# Side-chain swaps in a minibinder against a DUF992 protein

An arginine projected from one strand of the target, a DUF992 domain-containing protein from Hyphomicrobiales, placing a positive charge beside a loop of oily side chains. A 78-residue minibinder lay across this site and was altered one swap at a time.

Target sequence: MTRHSMATACVAAALLLLAQPGAAEQEAGRETDFLRSLEGRFSGNGTLQSAGGGRRSLKCRFDGDQQGARLSLGGSCRTALIFSTAIRIELRHDPATGRYAGSFRESTGTAADLGGRRQGERLTLAFTETAESVRPNPPATLTITRRQGSITLTLRGSKPGQGQNLDLALREE

Starting binder: SDEEIKQEILEELTKDFKFFEESTLDLIKRGNPFSKRARIYLKVMAKALRLIRKINIEVYERLKKRYEENFGEIVAGL

Folding the sequences together gives this model.
């Protein structure tokens, strides 16, 4: 009787233990479910804070469109009377790295690359400006939190006076 | 009353003007006086001034003077 059969069984077991594709597919499924939770129409209120500390109330409406590992979240925000802006957030989950990447664009000229990870119902993204500037702001943080019936969206600079801060509270329509 | 409504609108327009004034001054200090954002904000302030003029000429004159003092050269260069 040869030892080939025992060696084959040990190698097969080791390969099965090393190759656990179910965990990677389960993780991708959870990320797809999270992105799906952001699909639909949302509306609500927010606050825009300038670098100098001034604040204005906003009313916003957004639509989320999910396709697999991708989400497009597009909409607009307006002040009471004379200003509105369009915002588009594009996200993609990369199952090879477990990370999210994407872009933020806003119609007065803000553009940023997004990168980060989800923990629970909170997606935390580094927000790195790509628009031309003499002195660009340090990376900010964009946080998207899913709650029952709602989404919150926050943008925070690393220090007061470094870029604009944004707070949105959006409810499902 | 109509007067209360006009005062509320004037207050909101004035707050909008001052917010975009501060934001534009920040853009200028950062070396971006001709950026797309600065141009849009200057137009928003001009719209606010036109509406304020219809409600309260004295507020209009004060804010228009600030607008020209702060941004007149930039606006002329556009």
């Amino acid at each position: 009787m040869t030892r080939h059969s025992m060696a084959t069984a040990c190698v097969a077991a080791a390969l099965l233990l090393l190759a656990q594709p179910g965990a990677a597919e389960q993780e991708a499924g959870r990320e797809t479910d999270f992105l799906r939770s952001l699909e639909g129409r949302f509306s609500g209120n927010g606050t825009l804070q300038s670098a100098g500390g001034g604040r204005r109330s906003l009313k916003c409406r957004f639509d989320g469109d999910q396709q697999g590992a991708r989400l497009s979240l597009g909409g607009s925000c307006r002040t009471a009377l004379i200003f509105s802006t369009a915002i588009r957030i594009e996200l993609r989950h990369d199952p090879a790295t477990g990370r999210y990447a994407g872009s933020f664009r806003e119609s007065t000229g803000t553009a940023a690359d997004l990168g980060g990870r989800r923990q629970g119902e909170r997606l935390t993204l580094a927000f790195t400006e790509t628009a031309e500037s003499v002195r660009p702001n340090p990376p900010a943080t964009l946080t998207i939190t899913r709650r029952q019936g709602s989404i919150t969206l926050t943008l925070r600079g690393s220090k007061p006076g470094q870029g604009q801060n944004l707070d949105l509270a959006l409810r499902e329509e | 009353s109509d007067e209360e409504i006009k005062q509320e609108i004037l207050e909101e327009l004035t707050k909008d003007f001052k917010f975009f004034e501060e934001s534009t001054l920040d853009l200028i200090k950062r070396g971006n006086p001709f950026s797309k954002r600065a141009r849009i904000y200057l137009k928003v302030m001009a719209k606010a001034l036109r509406l304020i003029r219809k409600i309260n000429i004295e507020v209009y004159e004060r804010l228009k003077k600030r607008y020209e003092e702060n941004f007149g050269e930039i606006v002329a260069g556009l």

All structures and outcomes here were computed rather than measured, with each effect judged by comparing predicted interfaces.

In the starting model, the binder's first helix ran past that arginine, target R56, and the oily loop of L81, I82 and F83. Its second helix reached from the same loop to the target segment between E106 and T110. Each mutant was compared with the incumbent, the best design so far.

## 1. N32→K

Under N32→K, the binder's predicted affinity stayed about level. The asparagine, in a binder loop, had only grazed target E132, S133 and V134. Lysine reached far enough to hydrogen-bond with target S133 and the backbone of R135, but such bonds may barely repay the cost of restraining a flexible side chain and displacing water. The starting design remained the incumbent.

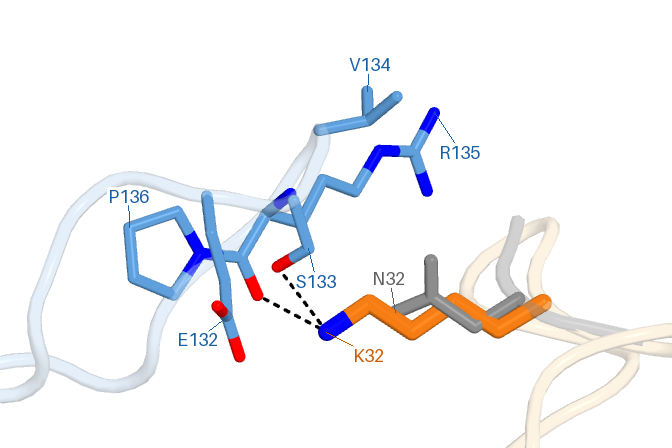
N32→K near target S133, V134 and R135, with the old side chain in gray, the new one in orange and target residues in blue. Here and below, any dashes link polar atoms that lie close in one sampled model; a bond that most other predictions lack is treated as absent in the text.

## 2. F19→S

The modelled effect of F19→S on binding was negative. From the first helix, the phenylalanine had lain against target L48, S50, G54, R55 and R56, while serine offered only a hydrogen bond to R56. Binder D16 and F20 picked up contacts around target A80, and E12 and D16 lost their salt bridges to R56. The ring probably both covered the strand surface and held its neighbours in position, and F19 was retained.

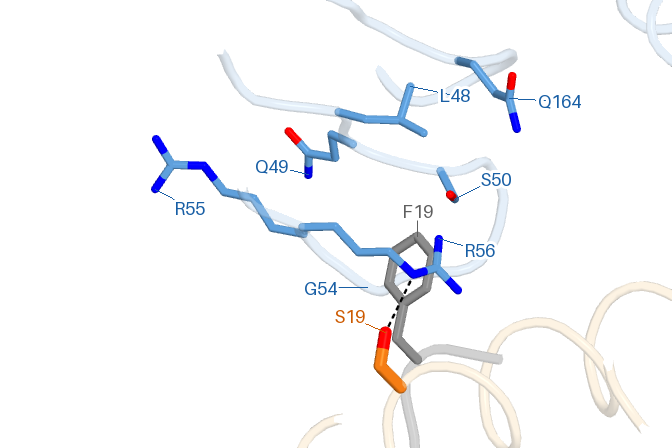
F19→S beside target L48, S50 and G54 through R56.

## 3. R30→D

The R30→D mutant was expected to bind on par with the incumbent. This first-helix arginine had hydrogen-bonded to target N137 and the backbone of R135, whereas aspartate merely brushed V134. Since even a charge reversal was tolerated, those bonds seemed to contribute little. The swap was not adopted.

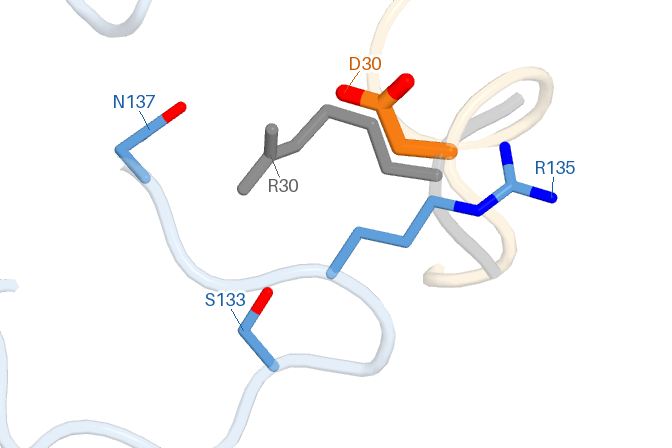
R30→D with target S133, R135 and N137.

## 4. D16→M

According to the model, D16→M likely diminished binding by a wide margin. The aspartate, on the first helix, had formed a salt bridge with target R56 and rested against I82. Methionine touched R56, T79 and I82 but could not pair with a charge, and binder V44 lost contact with target F83. Nonpolar contact appeared to be a poor substitute for an acid beside the arginine, so the incumbent stood.

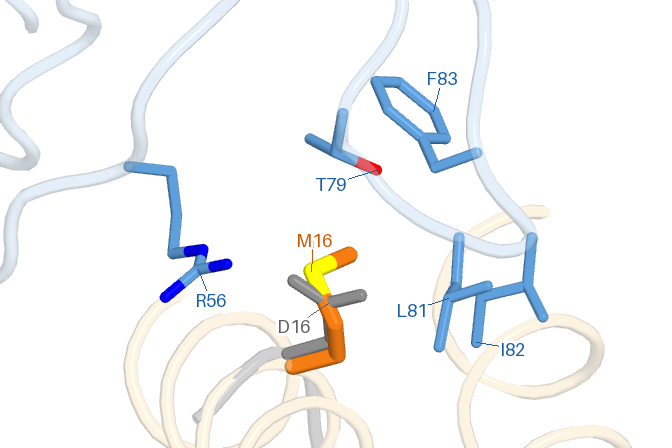
D16→M among target R56, T79 and I82.

## 5. F19→K

F19→K made the binder grip the target less well in the prediction. Lysine lay along target R56 and hydrogen-bonded to the backbone of T79, leaving the rest of the ring's footprint behind. As with serine, binder D16 engaged target A80 and L81, while the salt bridges from E12 and D16 to R56 vanished. Similar losses with a short side chain and a long one suggested that the broad, flat ring was what mattered. The mutant was set aside.

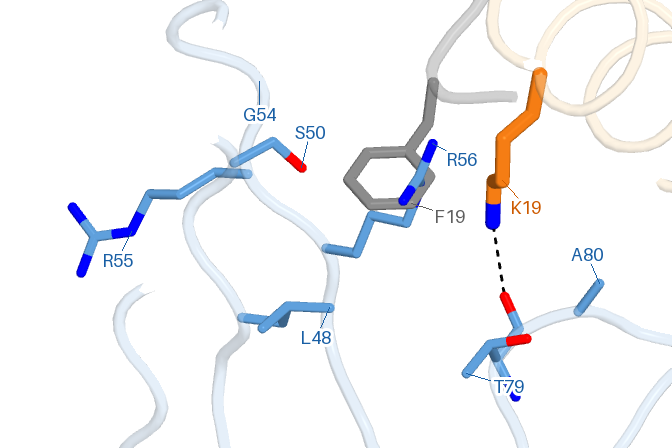
F19→K with target L48, S50, R56 and T79.

## 6. V44→T

V44→T was computed to be neutral for binding. Valine, on the second helix, had touched target I82 and F83, and threonine kept only I82. Threonine has nearly the same branched shape, with a hydroxyl replacing a methyl, which may explain the tolerance. The incumbent kept its valine.

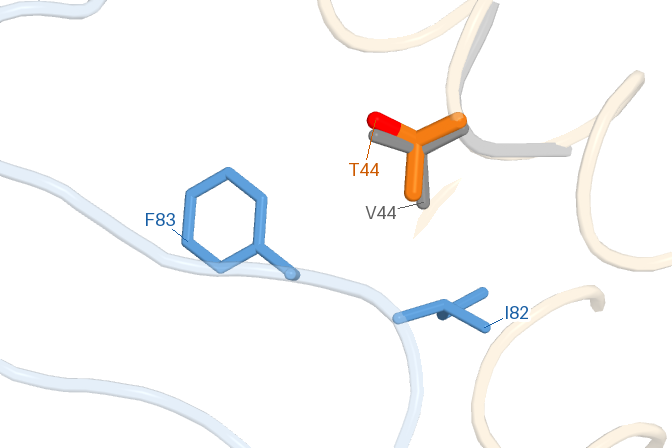
V44→T next to target I82 and F83.

## 7. F20→Y

Under F20→Y, predicted affinity moved downward. The first-helix phenylalanine had leaned on target F83, but tyrosine instead met A80 and hydrogen-bonded to T79. Binder D16 traded target I82 for A80 and L81, and binder I40 gained F83. Meanwhile, binder E12 lost its salt bridge to R56 and F19 lost touch with R55. Satisfying the added hydroxyl may have drawn the helix out of a better arrangement, and the swap was dropped.

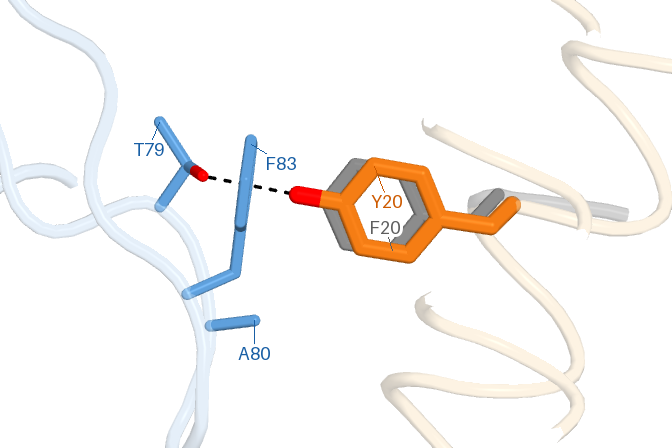
F20→Y with target T79, A80 and F83.

## 8. D16→R

The predicted effect of D16→R on binding was strongly negative. The model could not place this mutant reliably, so no new contacts could be read from it. Replacing the acid that paired with target R56 by another positive charge plausibly turned attraction into repulsion. The incumbent was unchanged.

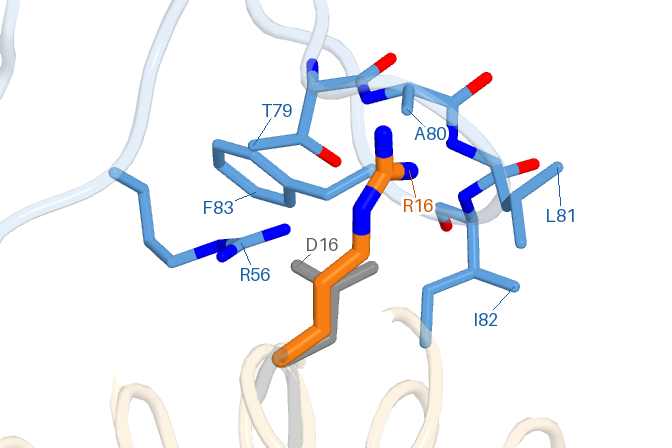
D16→R laid onto the earlier design's pose, near target R56, T79 and I82.

## 9. L51→E

The L51→E mutant was predicted to bind about as well as the incumbent. Leucine and glutamate alike only skimmed target I82 from the second helix, so there was apparently little contact to lose or gain. Leucine stayed.

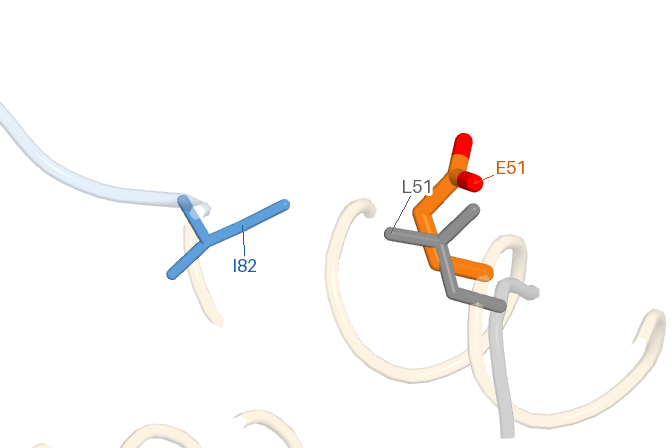
L51→E near target I82.

## 10. R37→K

From what the model said, R37→K likely enhanced binding. On the second helix, lysine did everything arginine had done: it formed a salt bridge with target E106, hydrogen-bonded to T108 and T110, and lay against T108, with a bond between their backbones as well. These local contacts did not explain the gain. Elsewhere, binder F19 reached target Q49 and binder K29 gained a backbone hydrogen bond with target R135, perhaps reflecting a small change in seating. This mutant became the incumbent.

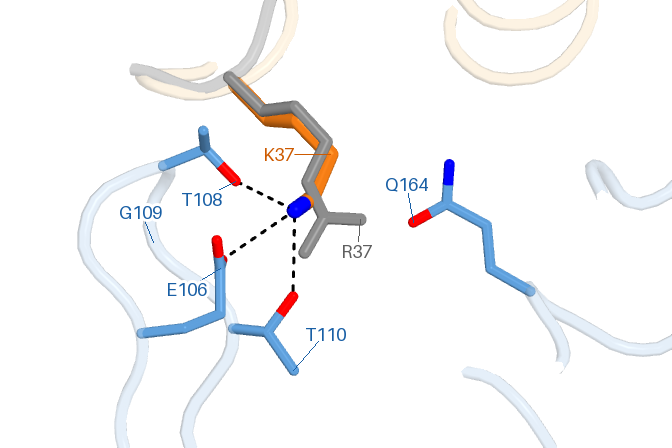
R37→K beside target E106, T108 and T110.

## 11. D16→E

D16→E made the binder hold the target better in the model. Glutamate preserved the salt bridge to target R56 and the contact with I82, while also nestling against T79 and hydrogen-bonding to it and to the backbone of F83. The extra methylene seemingly let the acid reach the loop without releasing the arginine.

Farther away, binder L51 met target I82, binder R30 took over from K29 in bonding to target R135, and binder K15 eased off R56. The swap joined R37→K in the new incumbent.

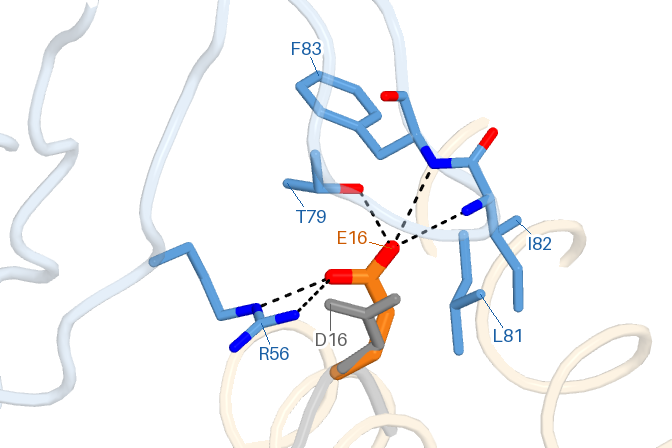
D16→E with target R56, T79, I82 and F83.

## 12. E16→V

E16→V was predicted to be highly unfavorable for binding. Valine retained only the contact with target I82, giving up the salt bridge to R56 and the hydrogen bonds to the loop. Binder E12 and L13 also came away from target L81, and L51 from I82. Short and uncharged, valine presumably lacked both the reach and the chemistry for this spot, and E16 was kept.

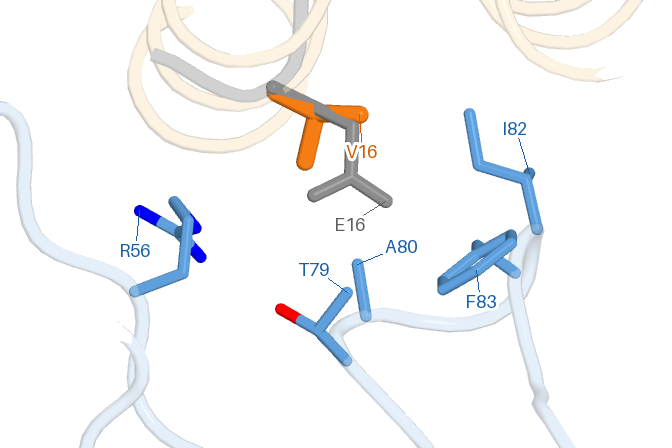
E16→V among target R56, T79, I82 and F83.

## 13. E16→M

Under E16→M, computed affinity fell steeply. Like glutamate, methionine touched target R56, T79 and I82, but it made neither the salt bridge nor the hydrogen bonds. Binder R30 also lost its bond to the backbone of target R135, and L51 its contact with I82. Because methionine had enough length to meet those neighbours, the result pointed to the carboxylate as the missing feature. The incumbent held.

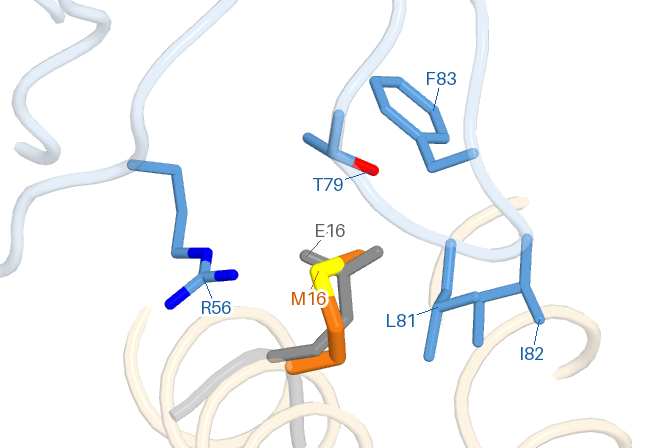
E16→M beside target R56, T79 and I82.

## 14. N32→T

The modelled effect of N32→T on binding was neutral. Asparagine had lightly touched target S133 and V134, and threonine only grazed V134. Binder R30 lost its hydrogen bond to the backbone of target R135 at no evident cost, another hint that this edge of the interface bore little load. The swap was not carried forward.

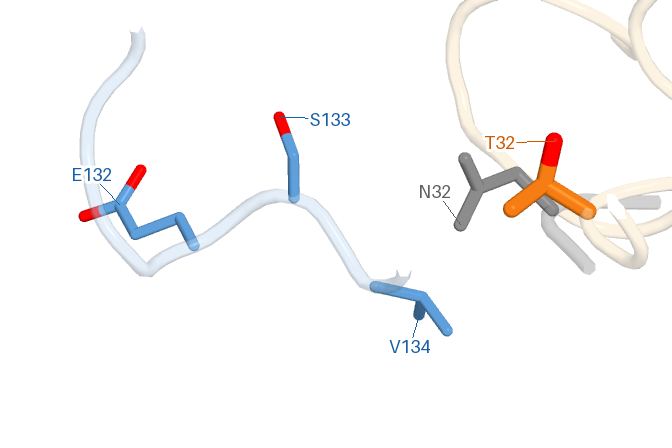
N32→T near target E132, S133 and V134.

## 15. E12→Q

The E12→Q mutant was expected to bind more weakly than the incumbent. This first-helix glutamate had formed a salt bridge with target R56 while resting on A80 and L81. Glutamine made an ordinary hydrogen bond to R56 and kept L81 but not A80, and binder L51 slipped off target I82. As the amide is close to the acid in size, the missing charge was the likeliest cause. E12 remained.

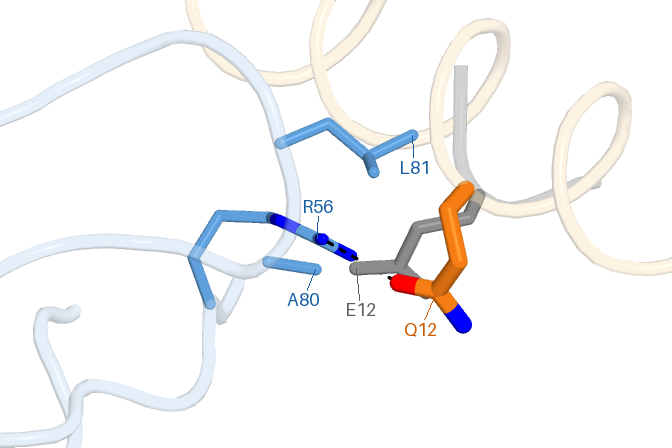
E12→Q with target R56, A80 and L81.

## 16. K15→D

By the model's account, K15→D likely had no effect on binding. Lysine made only glancing contact with target R56 from the first helix, and aspartate did the same, while binder E16 lost its contact with target I82. An acid merely near the arginine seemed to add nothing without the geometry for a salt bridge. The incumbent stayed in place.

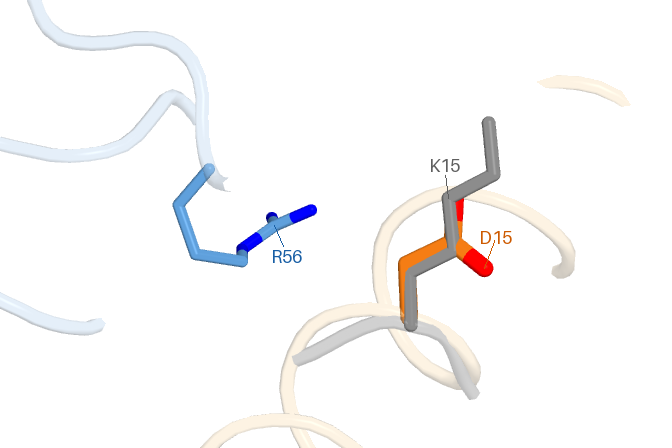
K15→D near target R56.

## The resulting design

The best design carried R37→K and D16→E, each a swap that preserved charge. It was predicted to bind far better than the starting binder, and its interface was modelled with confidence.

Final binder: SDEEIKQEILEELTKEFKFFEESTLDLIKRGNPFSKKARIYLKVMAKALRLIRKINIEVYERLKKRYEENFGEIVAGL

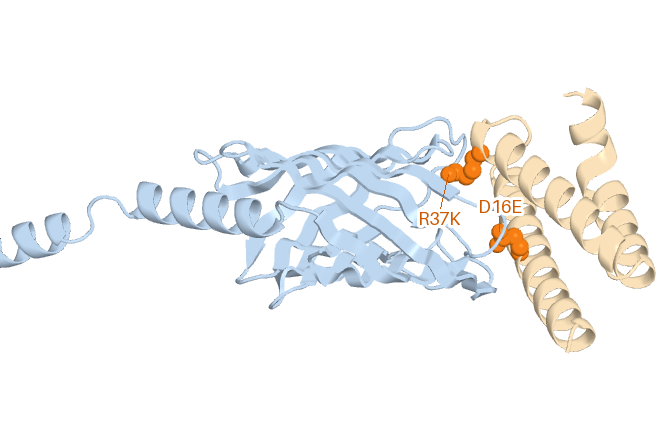
The final complex, with the target in pale blue, the binder in pale orange and the side chains changed by D16→E and R37→K as orange spheres.

## What this target wants from a binder

Above all, the predictions favored acids at binder positions 12 and 16, placed to pair with target R56. Glutamate did best at 16, where it also bonded to target T79 and the backbone of F83. Methionine, valine or arginine there brought large predicted losses, and the neutral amide was disfavored at 12.

Beside those acids, the predictions favored phenylalanine at 19, covering the target strands, over serine or lysine. They also preferred phenylalanine at 20, against target F83, over tyrosine. Each of these polar replacements gained a hydrogen bond yet disturbed the charge pairing at R56, a trade to avoid. On the second helix, lysine was favored over arginine at 37, facing target E106, T108 and T110.

Binder positions 15, 30, 32, 44 and 51 tolerated the swaps tried without benefit. Predicted binding was best served by keeping the phenylalanines and the existing salt bridges, then tuning the length and shape of the charged side chains that formed those bridges.